Student: The target is a RelE/ParE family toxin of a type II toxin-antitoxin system from Sphingobacteriaceae.

Target sequence: MAQRLIISSAAFDDFDRIIAFNNNRNHSEIYSKKIIKGLFDRFKKLAQNPRLGLRTSQANIYLLIWTDFYIYYKYTDQHSDIIIINVFHQKENI

Starting nanobody, numbered sequentially: QVQLVESGGGLVQSGDSLRLSCTASGRTIITLSLGWYRQAPGKRRELVADIDPMGYTNYADSVKGRFTISRDNTKDTVYLQMNSLKPEDTAVYYCNAQRLSRGEDYWGKGTQVTVSS

Backbone model:
Amino acid sequence: MAQRLIISSAAFDDFDRIIAFNNNRNHSEIYSKKIIKGLFDRFKKLAQNPRLGLRTSQANIYLLIWTDFYIYYKYTDQHSDIIIINVFHQKENI
Amino acid sequence: QVQLVESGGGLVQSGDSLRLSCTASGRTIITLSLGWYRQAPGKRRELVADIDPMGYTNYADSVKGRFTISRDNTKDTVYLQMNSLKPEDTAVYYCNAQRLSRGEDYWGKGTQVTVSS
């Protein structure tokens, strides 16, 4: 059975922030749309292989790095679901 | 504010094809789930097809195999390709864009599709 991928409300808020920052900086939506498409393509690959990410210090929370973006997700072998928790640009103070 | 504008409706014969378009303004659709609904005279509005931000689709049984929903995020547009049209497909077709976790639920004014036998 294929892994089900869920994007959290917080991750969608992160997308809004990433879109707004890049649209304002570039005076265009072209780059932010490319970023979000790239993130969604990585999420699809993650659904096919949940072990792509690095373990974090928090149980069942993993980090996938794509370009300059840190993708935090929750996954267990006991559940079919992958939950995208947050996405941050590496230059964001977290 | 956010507006959705449908186009591409019209009068066609049974077996024909039509392509509906819905273009958003005031907000990019890239984080929205998009859908097409229809309402025939005397009937409740029903879901025809939807597509989420990741591109996953869902279809009503009555249109499966004949209709295809797609999105073009660069143009902020959702499409409904309608093939092998039947008189039963006659309805006003409405575009919907939503992100319910943020209280966003947008509707177009609708476009008439009429399929004669």

All structures and binding effects here are computed from a model of the interface, not measured.

What do the binder edits M54E and Q98Y do in the first trial?

Tutor: Predicted binding is sharply reduced, with no reliable pose. In CDR2, M54 lies against the target's I7, F40, F43 and K44. Glutamate probably suits that largely hydrophobic patch poorly, though Q98Y, at a position without stable contact, may contribute.

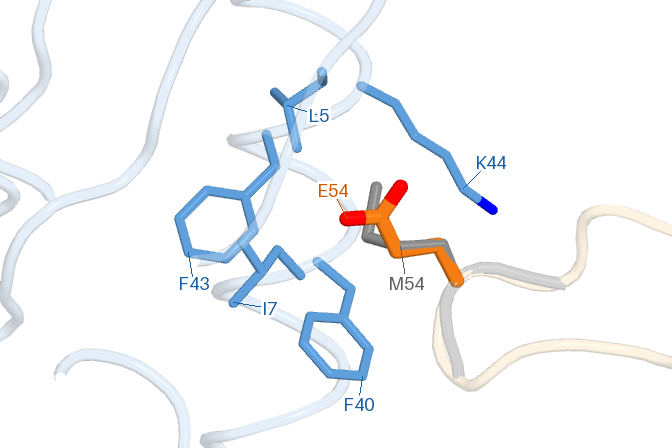
M54E overlaid on the earlier pose near target I7, F40, F43 and K44, with the old side chain gray, the new orange and target residues blue. Dashes in these pictures mark polar contacts in a single prediction; a bond that most other predictions lack is treated as absent in the text.

Student: What about R27A, R99E and S101Y?

Tutor: They are expected to hurt badly, and the pose becomes uncertain. Binder R27 and S101 only graze the target, but R99 in CDR3 forms salt bridges with target D13 and D16. Glutamate would plausibly repel both.

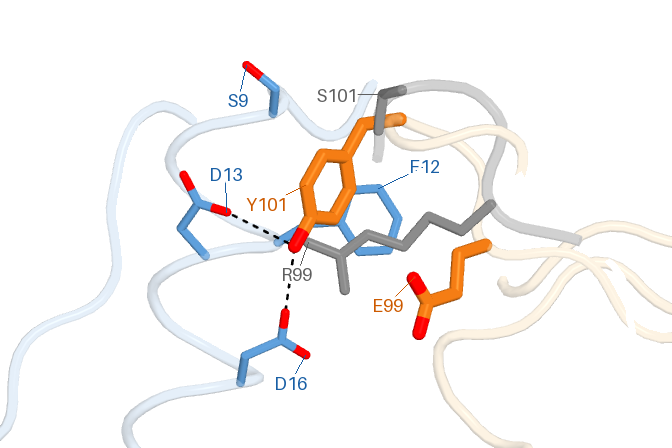
S101Y and R99E near target S9, F12, D13 and D16.

Student: And P53V, M54L and L100K?

Tutor: Predicted binding is greatly improved, making this the working design. Valine keeps proline's contacts with target F12 and F40. Leucine reaches target L5 alongside I7 and F40, gives up packing against F43, and retains the backbone hydrogen bond to K44. Branched hydrocarbons may fit this patch better, but no edit is isolated. K100 makes no lasting contact.

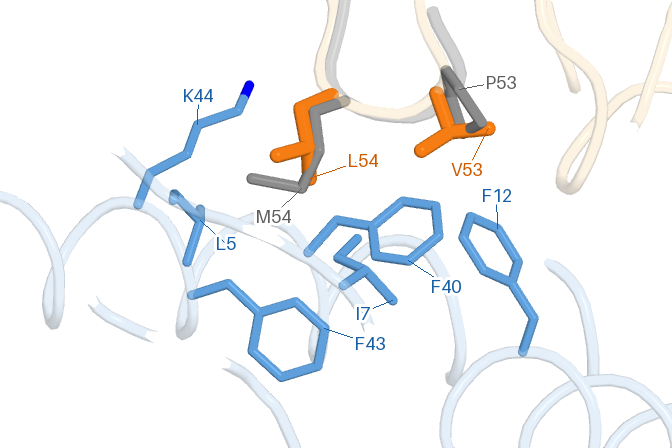
M54L and P53V beside target L5, I7, F12 and F40.

Student: How do T31I, L54G and R99Y fare?

Tutor: The predicted effect is strongly negative, without a dependable pose. T31 in CDR1 rests on target F12 and F15, where isoleucine adds bulk. Glycine removes the leucine side chain, and tyrosine removes arginine's charge. Any could matter.

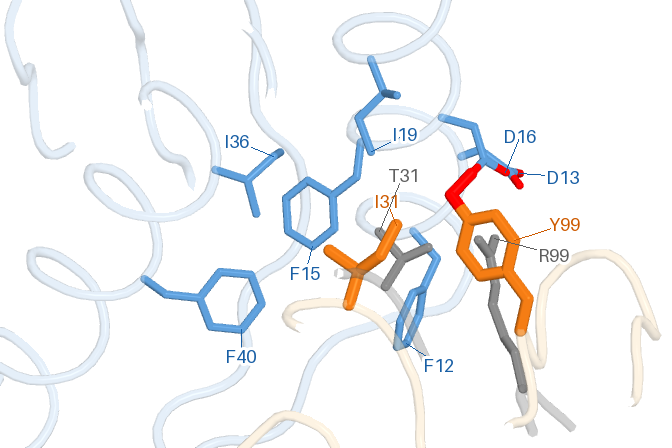
T31I and R99Y near target F12, D13, F15 and D16.

Student: What happens with S33N and Y56D?

Tutor: Predicted binding is essentially unchanged, so neither is kept. Binder position 33 has no persistent contact either way, and Y56D loses only a glancing touch on target K44.

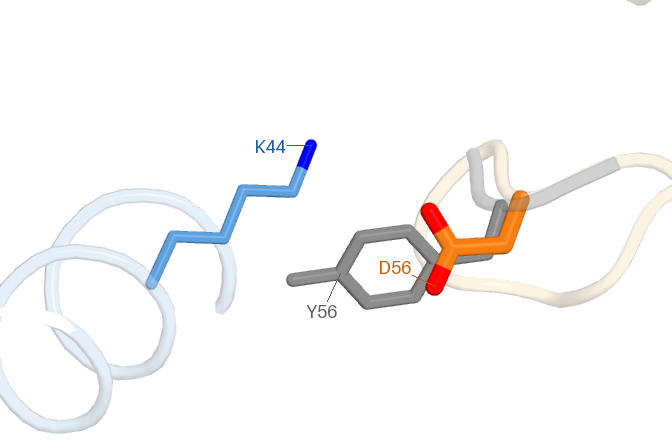
Y56D near target K44.

Student: Suppose Y56D comes with L32Y and R99Q?

Tutor: That is expected to help, and all three enter the working design. Glutamine still rests on target F12 but gives up the salt bridges. Binder R27 now pairs with target D16, while binder S101 hydrogen-bonds to the target's I7 backbone and lies against S8. These gains may outweigh losses in CDR2, including V53's contact with F12 and L54's with I7. Y32 makes no stable contact and D56 only skims K44, so credit remains unclear.

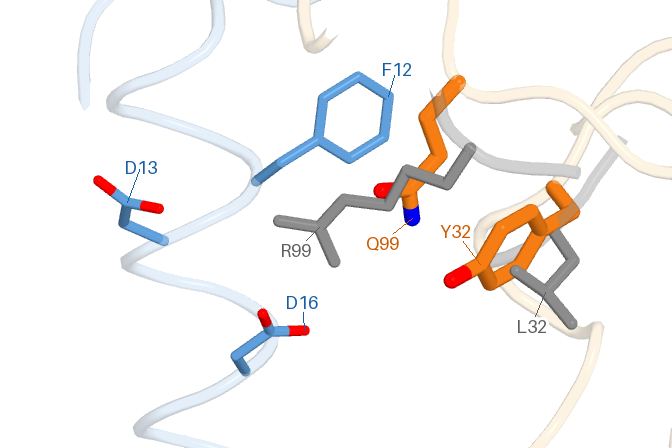
R99Q and L32Y near target F12, D13 and D16.

Student: What follows from R27T, L54W and Q99E?

Tutor: They are predicted to diminish binding severely, and no trustworthy pose emerges. Threonine cannot keep the salt bridge to target D16, tryptophan may crowd target L5 and F40, and glutamate again brings negative charge toward the aspartates.

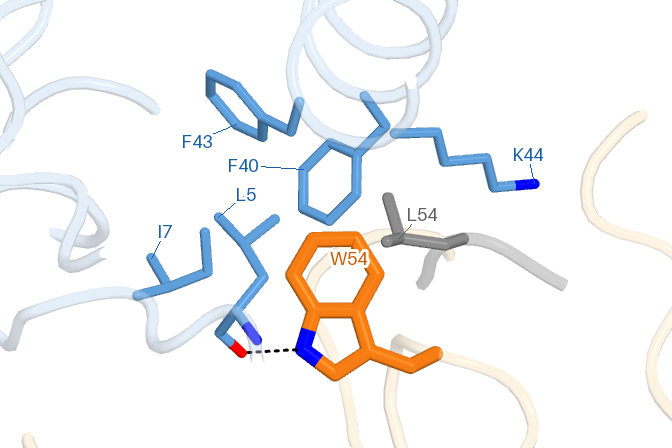
L54W beside target L5, I7, F40, F43 and K44.

Student: And L54V, D56P and Q99M?

Tutor: Predicted binding is again much reduced, with the pose unresolved. Valine shortens the reach toward target F40, proline may distort CDR2, and methionine replaces the polar amide beside target F12. Their effects cannot be separated.

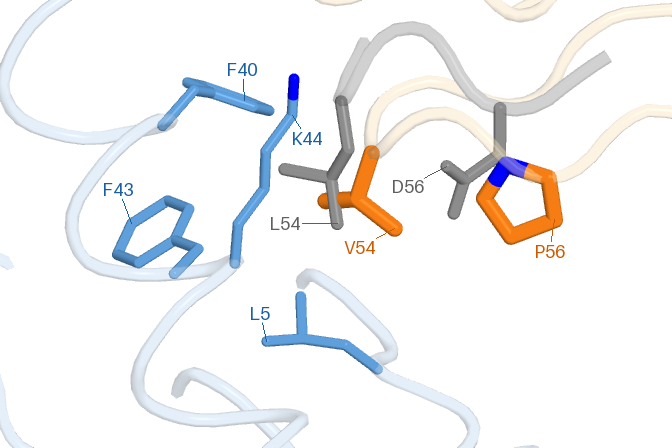
L54V and D56P near target L5, F40, F43 and K44.

Student: How about R27L with V53A?

Tutor: The pair is expected to hurt considerably. Leucine loses the salt bridge to target D16, and binder S101 loses its hold on target S8 and S9. Alanine still touches target F40, with less surface to offer. A new salt bridge from binder D56 to target K44 apparently cannot compensate.

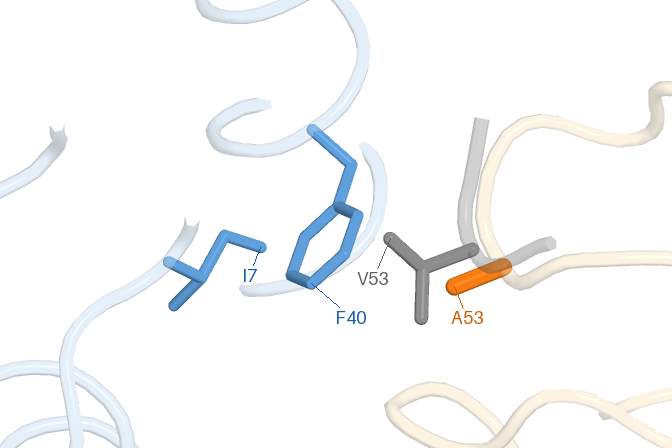
V53A beside target I7 and F40.

Student: What do T28S, S101N and R102W do?

Tutor: Their predicted effect is heavily negative, leaving the pose in doubt. Binder T28 is peripheral, but S101 hydrogen-bonds to the target backbone at I7 and S9, and R102 lies against F12 while pairing with D13 and D16. Tryptophan cannot replace those salt bridges, a likely cost.

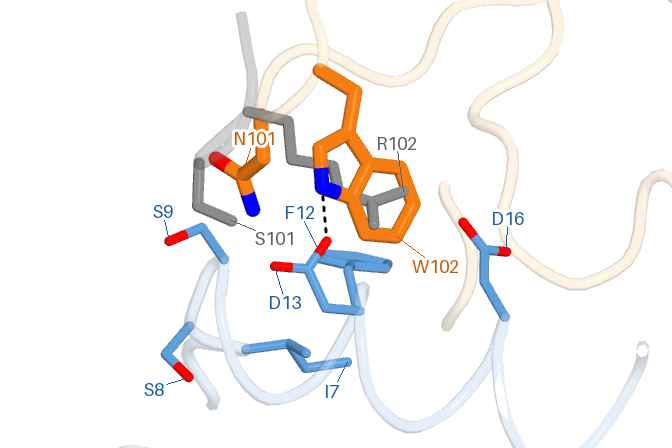
R102W and S101N near target I7, S9, F12, D13 and D16.

Student: What about G55E and E104L?

Tutor: They are predicted to boost binding, and both join the working design. Neither position holds a stable contact before or after. Binder L54 regains its backbone hydrogen bond to target K44, perhaps through a shift in the loop, but direct contacts do not explain the gain.

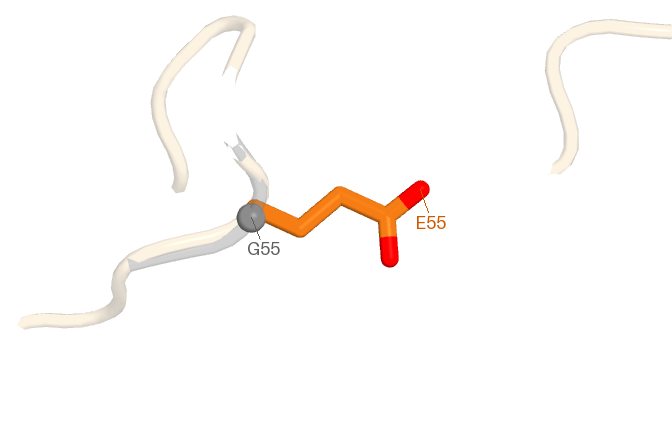
G55E, with no target residue close enough to draw.

Student: And T31A with S101D?

Tutor: Predicted binding is substantially reduced. Alanine keeps target F12 but loses F15. Aspartate only brushes the target around I7 to S9, without serine's hydrogen bonds, possibly because its side chain cannot donate one. Binder T28 gains contact with target I19, seemingly too little to offset this.

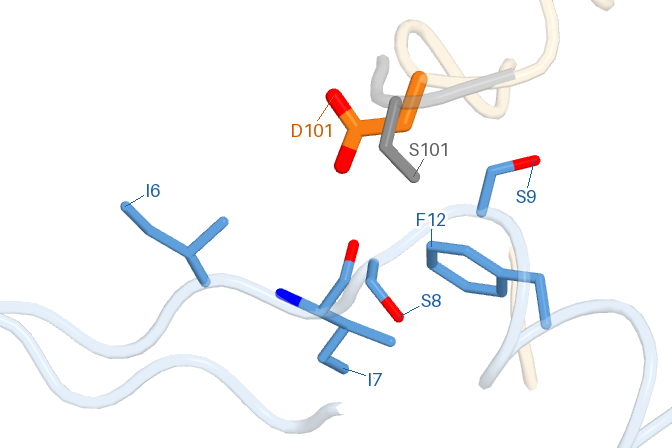
S101D beside target I6, I7, S8, S9 and F12.

Student: How do D56N and Q98G compare?

Tutor: The predicted effect is about neutral, and the working design stays. Neither position engages the target, old or new. Binder L54 trades its hydrogen bond to target K44 for contact with F43.

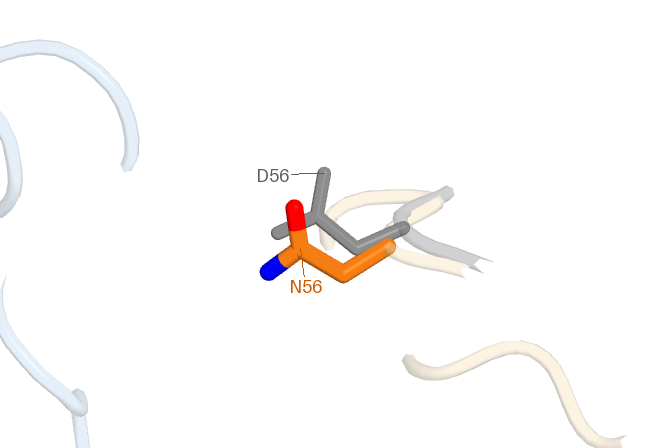
D56N, with no target residue within drawing range.

Student: What comes of T28I, I30D and S101P?

Tutor: They are expected to hurt greatly, and no pose is convincing. Binder I30 lies against target K33 and I36, and aspartate would sacrifice that nonpolar contact. Proline lacks both serine's hydroxyl and its backbone NH, so the hydrogen bonds at 101 probably suffer too.

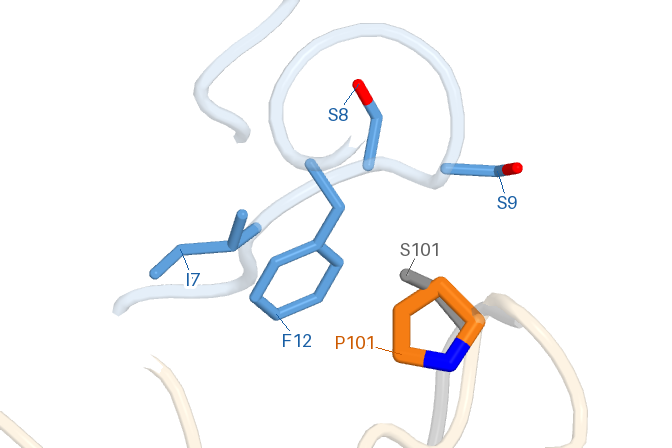
S101P overlaid on the earlier pose near target I7, S8, S9 and F12.

Student: And T28L, I30F and R102G?

Tutor: Predicted binding is far lower, again without a secure pose. Glycine removes the arginine that pairs with target D13 and D16, while the larger CDR1 side chains might crowd target K33 and I36.

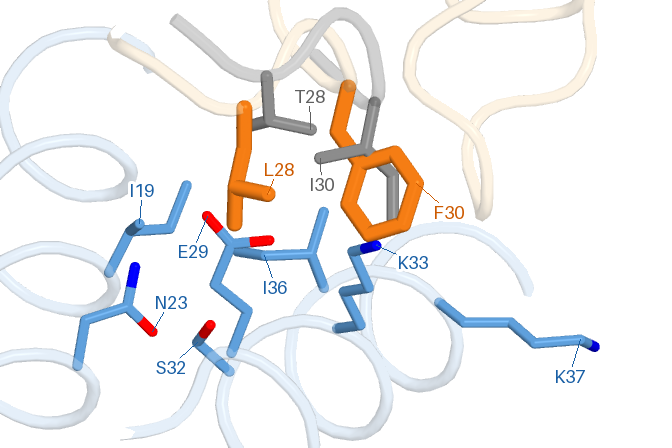
I30F and T28L near target I19, E29, K33 and I36.

Student: What about L54V, Q99Y and S101I?

Tutor: The predicted effect is strongly negative. Tyrosine adds hydrogen bonds to target D16 and the F12 backbone, but valine loses target F40. Isoleucine swaps serine's hydrogen bonds for packing against target S9 and F12, which binder R102 stops packing against. The new contacts seem worth less than those they displace.

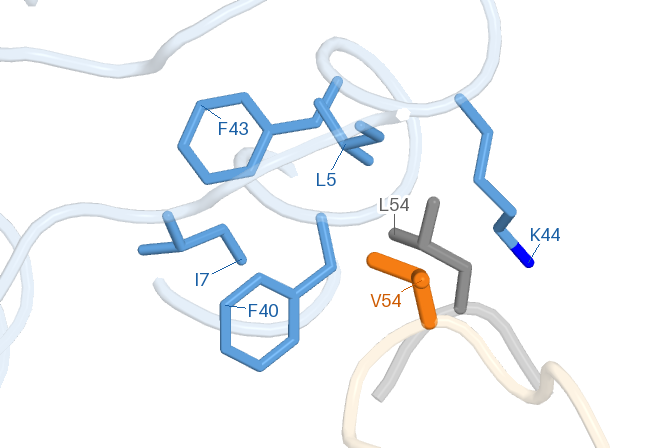
L54V beside target L5, I7, F40 and K44.

Student: And V53P, Q98N and Q99R?

Tutor: These are predicted to diminish binding markedly, although two restore starting residues. Proline regains target F12, and N98 makes no lasting contact. R99 pairs with target D16, but binder R27 loses that partner and S101 loses its contacts with target I7 and S8. This roughly reverses the changes seen with R99Q, suggesting that the arginines compete for D16.

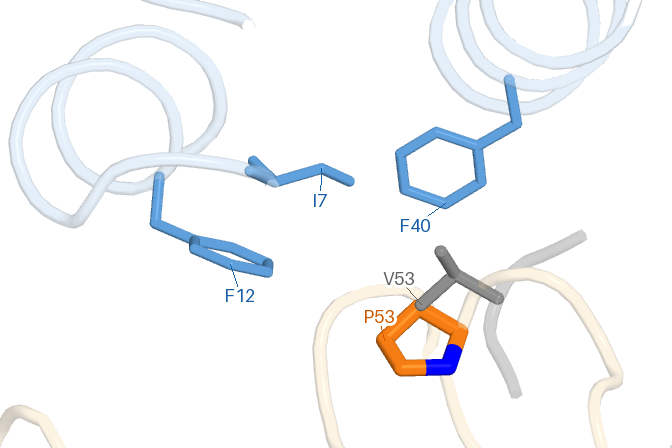
V53P beside target I7, F12 and F40.

Student: Which design comes out best overall?

Tutor: The working design, carrying L32Y, P53V, M54L, G55E, Y56D, R99Q, L100K and E104L. Its predicted binding is greatly improved over the start, and its interface is modelled with confidence.

Final sequence: QVQLVESGGGLVQSGDSLRLSCTASGRTIITYSLGWYRQAPGKRRELVADIDVLEDTNYADSVKGRFTISRDNTKDTVYLQMNSLKPEDTAVYYCNAQQKSRGLDYWGKGTQVTVSS

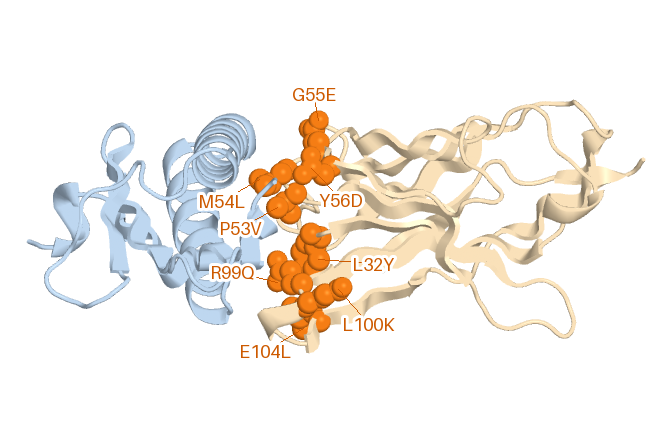
The final complex, with the target pale blue, the binder pale orange and side chains that differ from the start as orange spheres.

Student: What does this target want from a binder?

Tutor: The predictions favor moderately sized nonpolar side chains on its hydrophobic surface: binder V53 and L54 against target F40 and L5, and I30 against K33 and I36, with T31 on F12 and F15. They favor arginines at binder 27 and 102 for the target's acidic patch, neutral Q99 on F12, and a small hydrogen-bonding serine at 101 against the target backbone. The binder's framework N73 and D76 also hold target K33.

Binder positions 33, 56 and 98 look more tolerant. The predictions argue against acidic residues at 30, 54, 99 or 101, a much smaller or bulkier residue at 54, and replacing R27, S101 or R102. Since every trial combines edits, each of these preferences remains an inference.